The starting design was an 85-residue minibinder of three helices, modelled against a largely helical surface of a bacterial PhoH-like protein. All structures and binding outcomes described here came from computational prediction, and none was measured.

Target sequence: MHGSRKSPTSSPRKSDSCPPSSDNVPDSKTLRYPNARHLHQLYGGSEANLTRAESALGVRLATRDDWLKLEGPAEAIARAEEFFTLLNAGKTQGLAVRTPDFIRLLELYVQDNGASLRTLVNEPVVIATQRKSIVPKTLGQKLYLQAIQKNPIVFGIGPAGTGKTYLAMAAAISALLKNQVQRIVLTRPAVEAGEALGFLPGDLREKILPYLRPLYDALHDMLDPQDVATLSEKGVIEIAPLAYMRGRTLANAYIILDEAQNTSHEQMMMFLTRLGDDSRMIVTGDITQIDLPRHKVSGLVQAPRILRNIPGIEFHHFTASDVVRHPLVQKIIDAYEQARSAEPIGPG

Starting design: SEAEFLAANLKMLLDFFEEAAKKLKDNPAGREKRRLLQEYKEQFEREKDSMSAEEINEMFDDNLRILWGVLFLYFTQRYAAEARQ

Structure prediction before any mutation:
């Protein structure tokens, strides 16, 4: 018995206690998932993603089998737990999570302490048309559609196959069917006329139809053929070259500018200033596909810098993770990627 | 000359679109497209011998909406007719 003798001071008022610093004790929490593959998919199959999350959220992450262990301050653990819970909820909705998605969603979470990510995951988006209901297939597509619902002007910028134009058309058609607008105006910059006239008229379908084909196909995918014809005859749906917009104010309309990478700065400003009352605009384009004369700068490249911080204008950037492919095509790509990674490296 | 080449090509194109426009339904939309295309063709015929290559390209660009309108209406009406089967 090694009791140190404590002097019995019977002062009833011992009011000052120095609380122990519990802030210095590391906490931990373990999250469990249905199986190891499910958990692996939540972080895009990349250990580098977990390292990024550690840095961004202020936690240590350890994983094995079907569990993820979070270590750090309690507040950091709570943020990390929420982040992975939201990712899992998105996966349960059938939205693909890939490495670029993980990084984007992590940044989105950190920007406003989860507010935007909660909105993305918790607010459903279903766009009804006559022939089908359209739902986003990626988290980026869902964010795009939510931006379209909230903003008069939305830019959808990204590569082919992301659905940027198709989803814009779906939003416009849905708005028309709900009588939120009275007409749809579909436009795009014309390819240089000199090149068009340099070919024989026997190639008419090959010269003019490609400018219209994606818009034409989207219309017929979403509307009955008779309604497309009738609405076109009434001028309710209009497809016109960009130059036709000059001098007009487009009221009660849903207006889509496609191939916007092929506009000049002046054309982009001309187009955006056509916005009238009770109207919405969606601008779609791919900055990797610029087809302008050598000395012209794309209006689509300049617009995000010039128009930043204007309320009501949203810029949505798609990534390669938003490209939707036939499941068999994705399996083929995966197989070739696996074969390339397994190839021996010979002497060089 | 380049102007003569482009004028010949534009003429062939307008003749092609005139034939397509004749196949549009006889309704207000079809009649309007035929009227606009006829006006375009008449303007072209009046001016073709006095236009530079640049002016021919400008005429094409200025009236491209008419050509797109005819083509779009033609294919939507044909597709609708085939779908009624």
């Amino acid at each position: 018995m090694h009791g140190s003798r404590k002097s019995p001071t019977s002062s009833p008022r011992k009011s000052d206690s120095c609380p122990p610093s519990s802030d210095n004790v590391p906490d931990s929490k373990t999250l469990r998932y249905p199986n190891a593959r499910h958990l692996h998919q939540l972080y895009g199959g990349s250990e580098a993603n977990l390292t990024r999350a550690e840095s961004a959220l202020g936690v240590r992450l350890a994983t094995r089998d079907d569990w993820l262990k979070l270590e750090g301050p309690a507040e950091a653990i709570a943020r990390a737990e929420e982040f992975f819970t939201l990712l899992n909820a998105g996966k349960t909705q059938g939205l693909a999570v890939r490495t670029p998605d993980f990084i984007r969603l992590l940044e989105l979470y950190v920007q406003d302490n989860g507010a935007s990510l909660r909105t993305l995951v918790n607010e459903p988006v279903v766009i009804a048309t006559q022939r089908k209901s359209i739902v986003p297939k990626t988290l980026g597509q869902k964010l795009y559609l939510q931006a379209i619902q909230k903003n008069p002007i939305v830019f959808g910028i990204g590569p082919a196959g992301t659905g940027k134009t198709y989803l814009a058309m779906a939003a416009a058609i849905s708005a028309l069917l709900k009588n939120q607008v009275q007409r749809i105006v579909l436009t795009r910059p014309a390819v240089e006329a000199g090149e068009a006239l340099g070919f024989l008229p026997g190639d008419l379908r090959e010269k003019i139809l490609p400018y219209l084909r994606p818009l034409y196909d989207a219309l017929h995918d979403m509307l009955d053929p008779q309604d497309v014809a009738t609405l076109s005859e009434k001028g309710v749906i209009e497809i016109a070259p960009l130059a036709y917009m000059r001098g007009r104010t487009l009221a009660n309309a849903y207006i889509i500018l496609d191939e916007a990478q092929n506009t000049s700065h002046e054309q982009m400003m001309m187009f955006l200033t056509r916005l009238g009352d009770d109207s919405r605009m969606i601008v779609t384009g791919d900055i990797t596909q610029i087809d302008l004369p050598r000395h012209k700068v794309s209006g689509l490249v300049q617009a995000p810098r010039i128009l930043r911080n204007i309320p009501g204008i949203e810029f949505h950037h798609f990534t390669a993770s938003d490209v939707v492919r036939h499941p068999l095509v994705q399996k083929i790509i995966d197989a070739y990627e696996q074969a390339r990674s397994a190839e021996p490296i010979g002497p060089g | 000359s380049e102007a003569e080449f482009l004028a010949a090509n534009l003429k062939m194109l307008l003749d092609f679109f005139e034939e397509a426009a004749k196949k549009l339904k006889d309704n207000p939309a079809g009649r309007e497209k035929r009227r606009l295309l006829q006006e375009y063709k008449e303007q072209f015929e009046r001016e073709k011998d006095s236009m530079s290559a640049e002016e021919i390209n400008e005429m094409f660009d200025d009236n491209l909406r008419i050509l797109w309108g005819v083509l779009f209406l033609y294919f939507t009406q044909r597709y609708a007719a085939e779908a009624r089967q």

Helix 1 of the binder lay against target L197, L204 and I208, while the start of helix 2 and the preceding loop met target E233. Helix 3 supplied most of the interface, running from target A193 past P241 and Y216 to P225 and Q226. Each variant was built on and compared with the baseline, the best design up to that point. Substitutions always refer to the binder.

## Variant 1: R65H

R65H was predicted to be strongly advantageous and became the baseline. In helix 3, histidine rested against target P241 and Y244, just as arginine had. A compact ring may suit these cyclic side chains better than a long, charged chain, although the unchanged partners did not explain the size of the gain.

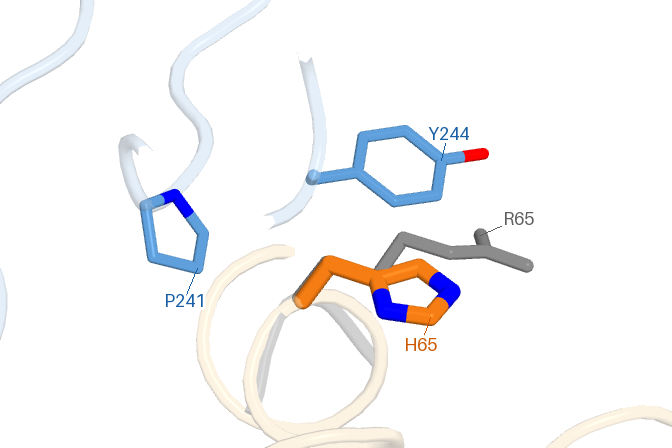
R65H beside target P241 and Y244, with the old side chain in gray, the new one in orange and target residues in blue. Here and below, any dashes link polar atoms that lie close in one sampled model; the discussion ignores those that don't recur across predictions.

## Variant 2: H65R+R84G

H65R+R84G was computed to be highly unfavorable and was discarded. The restored arginine touched target Y244 but not P241, and glycine near the binder's C terminus gave up a hydrogen bond to target Q226. Given variant 1, the reversion probably contributed, while the cost of R84G alone remained unknown.

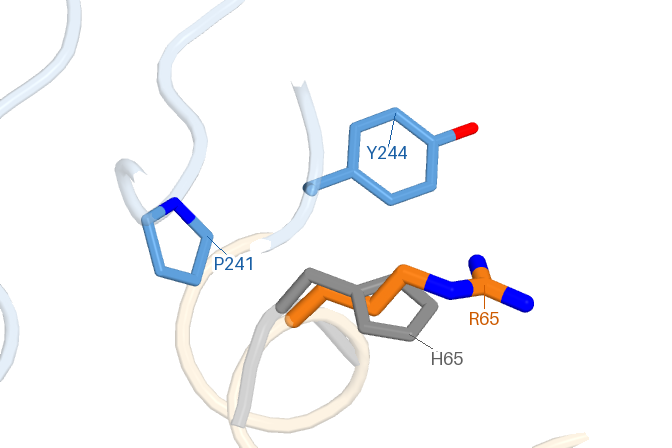
H65R with target P241 and Y244.

## Variant 3: N57D

N57D was predicted to be damaging, so the baseline stood. Asparagine, early in helix 3, had lain against target A193, whereas aspartate only grazed G194 and L197. A charge may be poorly accommodated beside this mostly nonpolar patch.

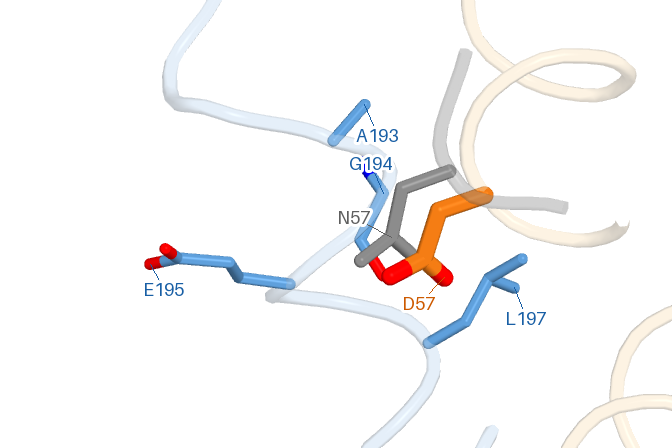
N57D with target A193, G194, E195 and L197.

## Variant 4: D61L+F75M

The helix 3 pair D61L+F75M was computed to be favorable and was carried forward. Leucine settled against target A193, which aspartate had scarcely reached, and methionine kept the phenylalanine's contacts with target L209 and Y216. Replacing a charge with a hydrophobic group near A193 plausibly helped, but neither substitution was tested alone.

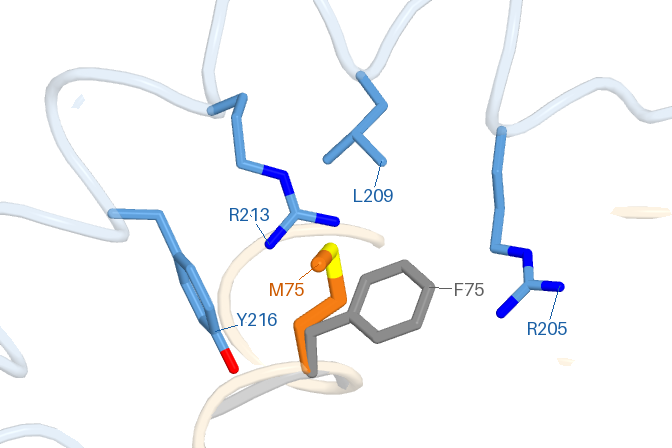
F75M with target L209, R205, R213 and Y216.

## Variant 5: F5Y+L64H

F5Y+L64H was predicted to be severely damaging and was dropped. In the baseline, F5 of helix 1 touched target G198, and L64 of helix 3 touched target P241. The variant could not be placed reliably on the target. Both substitutions added polar groups to nonpolar side chains, and either could have been responsible.

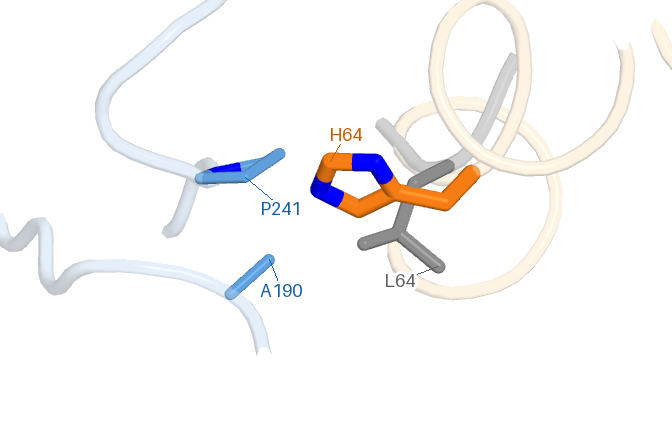
L64H, superimposed on the baseline pose, with target A190 and P241.

## Variant 6: H65N+T76R

The computed effect of H65N+T76R was highly unfavorable, and neither substitution was kept. H65 had contacted target P241 and Y244, while T76 sat among target Y216, V228 and A229. No dependable arrangement emerged for the variant. Arginine may have been too large for the threonine's site, and losing the histidine ring may also have mattered.

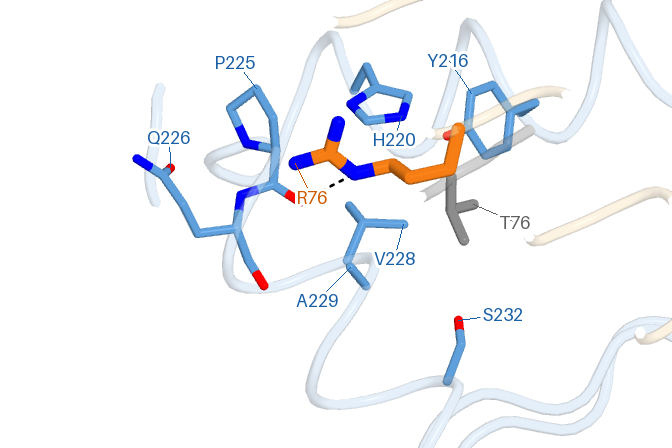
T76R with target Y216, V228, A229 and their neighbors.

## Variant 7: F60M+M75W

F60M+M75W was computed to be unfavorable, leaving the baseline in place. M60 retained target A193 and L197 but lost A196, while W75 added target L212 to L209 and Y216. Elsewhere, binder L71 gained target L209, but N57 and L61 lost target A193 and F72 lost target Y216. These changes suggested that helix 3 had shifted, with local gains offset along its length.

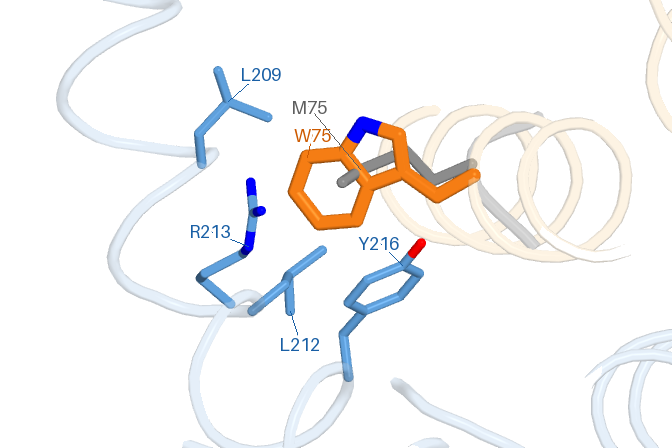
M75W with target L209, L212, R213 and Y216.

## Variant 8: A29G+F72K

Combining A29G+F72K was predicted to be severely damaging, and the pair was rejected. A29 in helix 2 had touched target E233, and F72 in helix 3 had nestled among target Y216, L219, S232 and I239. The variant's position was too uncertain to assign contacts. Lysine would place a charge in a largely hydrophobic site, and glycine can weaken a helix, so both were plausible causes.

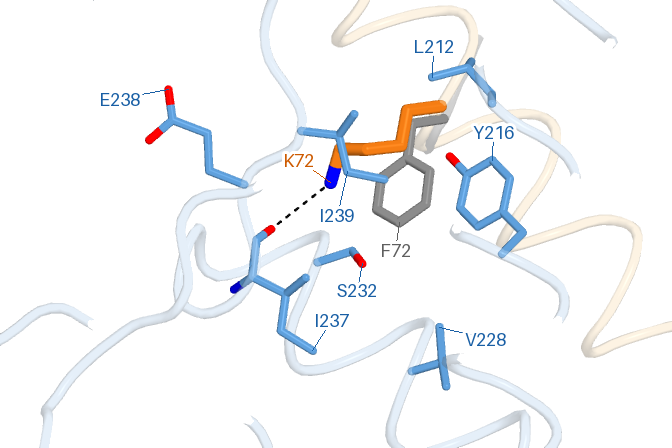
F72K with nearby target residues, including L212, Y216, S232 and I239.

## Variant 9: I56R+L73P

I56R+L73P was computed to be highly unfavorable and was set aside. I56 had only brushed target L197, whereas L73 lay against target S232 and E233. The prediction gave no trustworthy binding geometry. Proline interrupts helical hydrogen bonding and may have distorted helix 3, although a contribution from arginine could not be excluded.

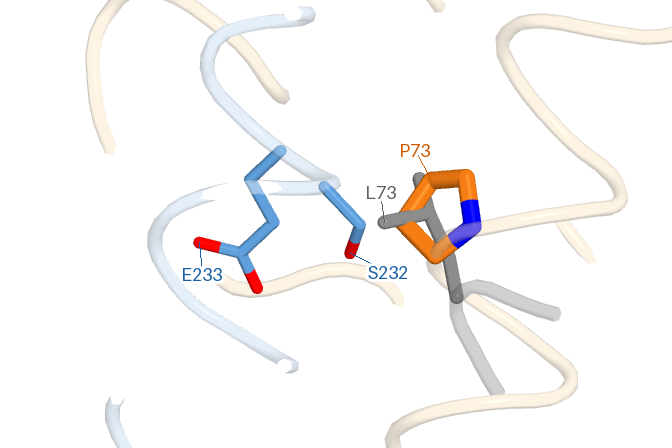
L73P with target S232 and E233.

## Variant 10: A81N

A81N was predicted to be tolerated, with no clear gain, so alanine was kept. Neither residue made a lasting contact with the target, which probably explained the indifference of this position near the end of helix 3.

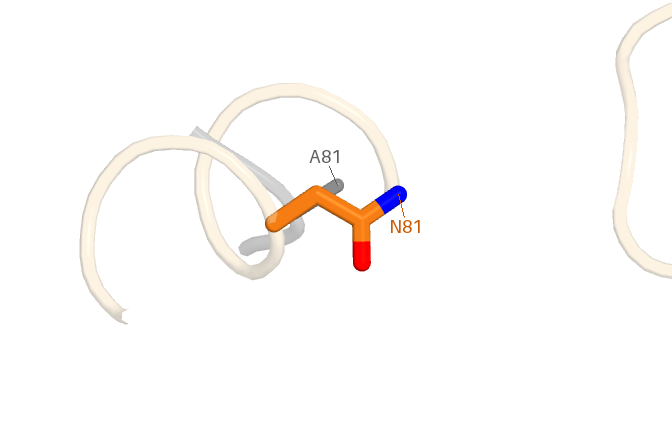
A81N, with no target residue near enough to be shown.

## Variant 11: A80L

The neighboring substitution A80L was predicted to be strongly damaging and was not adopted. Leucine met target P225 and Q226, as alanine had. Binder T76 lost target Y216, while N9 and L71 gained target L200 and L209, respectively. The contacts did not readily explain so large a penalty, but the extra bulk may have kept the helix end from seating closely.

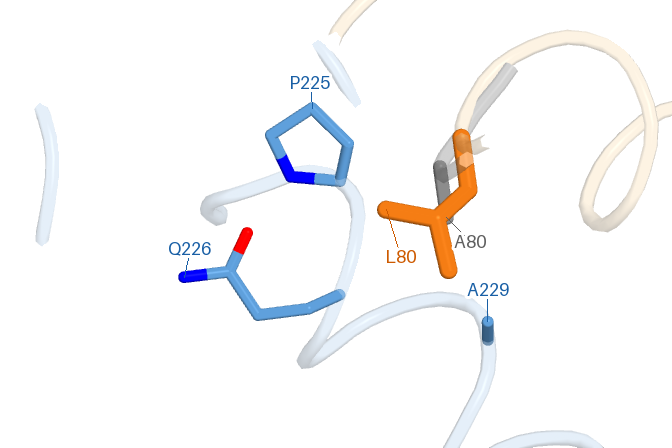
A80L with target P225, Q226 and A229.

## Variant 12: M12E+F16Q

In helix 1, M12E+F16Q was predicted to be advantageous and entered the baseline. M12 had rested on target P201, whereas glutamate only skimmed G202. Position 16 exchanged packing against target R205 for hydrogen bonds to the backbone of G202 and L204. Binder L13 also gained target I208, and F17 gained R205. Glutamine's amide appeared well matched to this stretch of backbone, though the benefit could be assigned only to the pair.

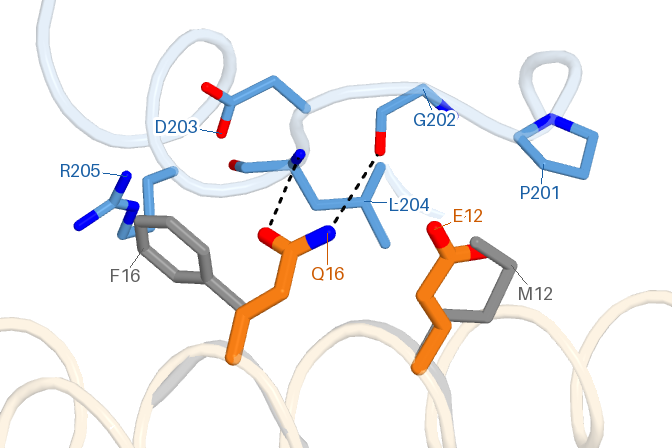
M12E+F16Q with target P201, G202, D203, L204 and R205.

## Variant 13: L6M

L6M was computed to be neutral, and the baseline retained leucine. Both side chains reached from helix 1 to target L197, suggesting that either medium-sized hydrophobic residue could serve.

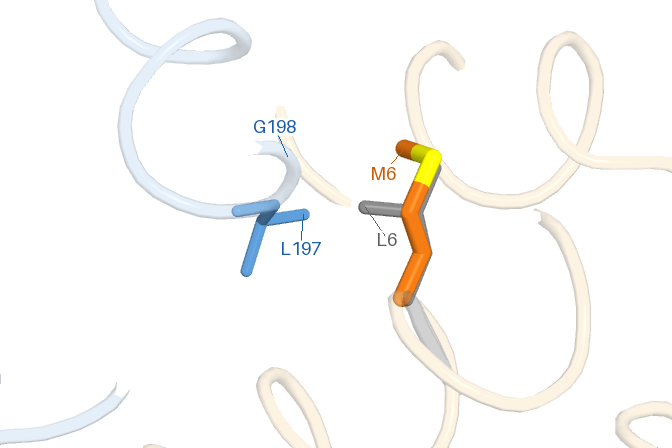
L6M with target L197 and G198.

## Variant 14: W68M+L71M

W68M+L71M, in the middle of helix 3, was predicted to be tolerated but was not carried forward. M68 lost target R188 while preserving Y211, L212, I239, A240 and P241. M71 kept target L212 and exchanged I208 for R205. Target I208 also lost binder L13 and gained F60. Flexible methionines apparently covered enough of this hydrophobic surface to do without the tryptophan ring.

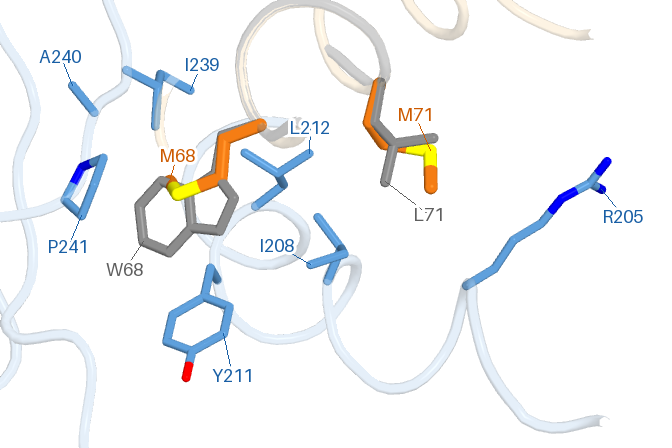
W68M+L71M with target R205, I208, Y211, L212, I239, A240 and P241.

## Variant 15: E12F

The computed effect of E12F was neutral, so glutamate remained. Phenylalanine made fuller contact with target G202, and binder W68 gained target I208, but Q16 lost its hydrogen bond to the G202 backbone. These changes may have cancelled, or position 12 may simply contribute little.

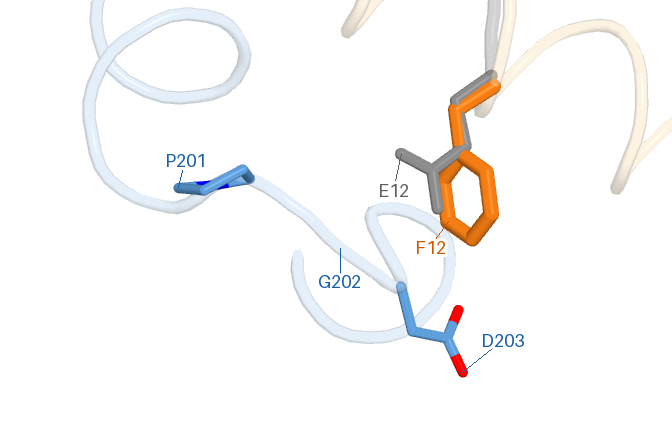
E12F with target P201, G202 and D203.

## Variant 16: Q16E+F17V

Q16E+F17V was predicted to be tolerated, without displacing the baseline. E16 lay against target L204 but lacked the glutamine's backbone hydrogen bonds, and V17 lost the phenylalanine's contacts with target R205 and I208. Binder N57 gained a hydrogen bond to target E192 and L64 reached target A190, while L71 lost target L212. The new contacts may have compensated, and the result cautioned against treating the Q16 hydrogen bonds as essential.

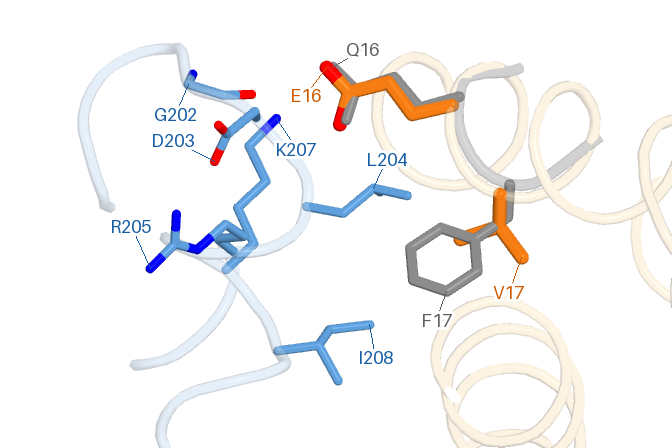
Q16E+F17V with target G202, L204, R205, I208 and their neighbors.

## The final design and the target's preferences

The best design overall was variant 12, which carried M12E+F16Q+D61L+R65H+F75M and was computed to be far more favorable than the start.

Final design: SEAEFLAANLKELLDQFEEAAKKLKDNPAGREKRRLLQEYKEQFEREKDSMSAEEINEMFLDNLHILWGVLFLYMTQRYAAEARQ

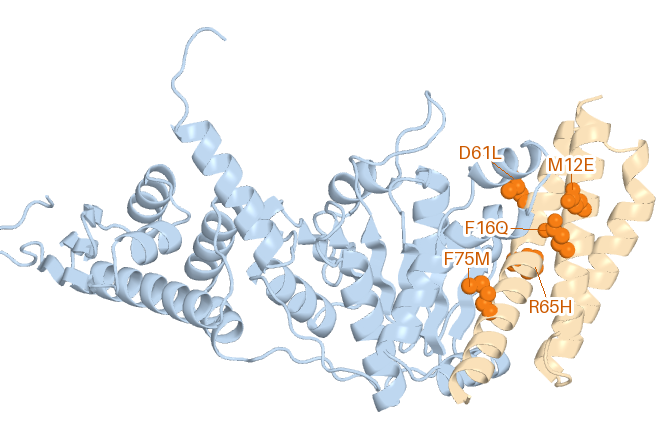
The final complex, with the target in pale blue, the binder in pale orange and side chains that differ from the start as orange spheres.

The predictions favored an unbroken helix 3 with a mostly hydrophobic face. Binder F60 and L61 covered target A193, L64 met P241, and W68, L71, F72 and M75 spanned the surface around target L212, Y216 and I239. Methionines at 68 and 71 were acceptable together. The clearest single preference for a new residue was histidine over arginine at 65, beside target P241 and Y244. Small side chains appeared to suit the approach to target P225 through A229, with alanine favored at 80 and, less certainly, threonine at 76.

On helix 1, the favored design kept hydrophobic residues against target L197 and a polar side chain at 16, near the backbone of target G202 and L204. Position 6 accepted leucine or methionine, and positions 12 and, on helix 3, 81 allowed changes in polarity.

The predictions argued directly against aspartate at 57 and leucine at 80. On the weaker evidence of paired substitutions, they also discouraged polar or charged residues at 64 and 72, added bulk at 75 and 76, and proline within helix 3.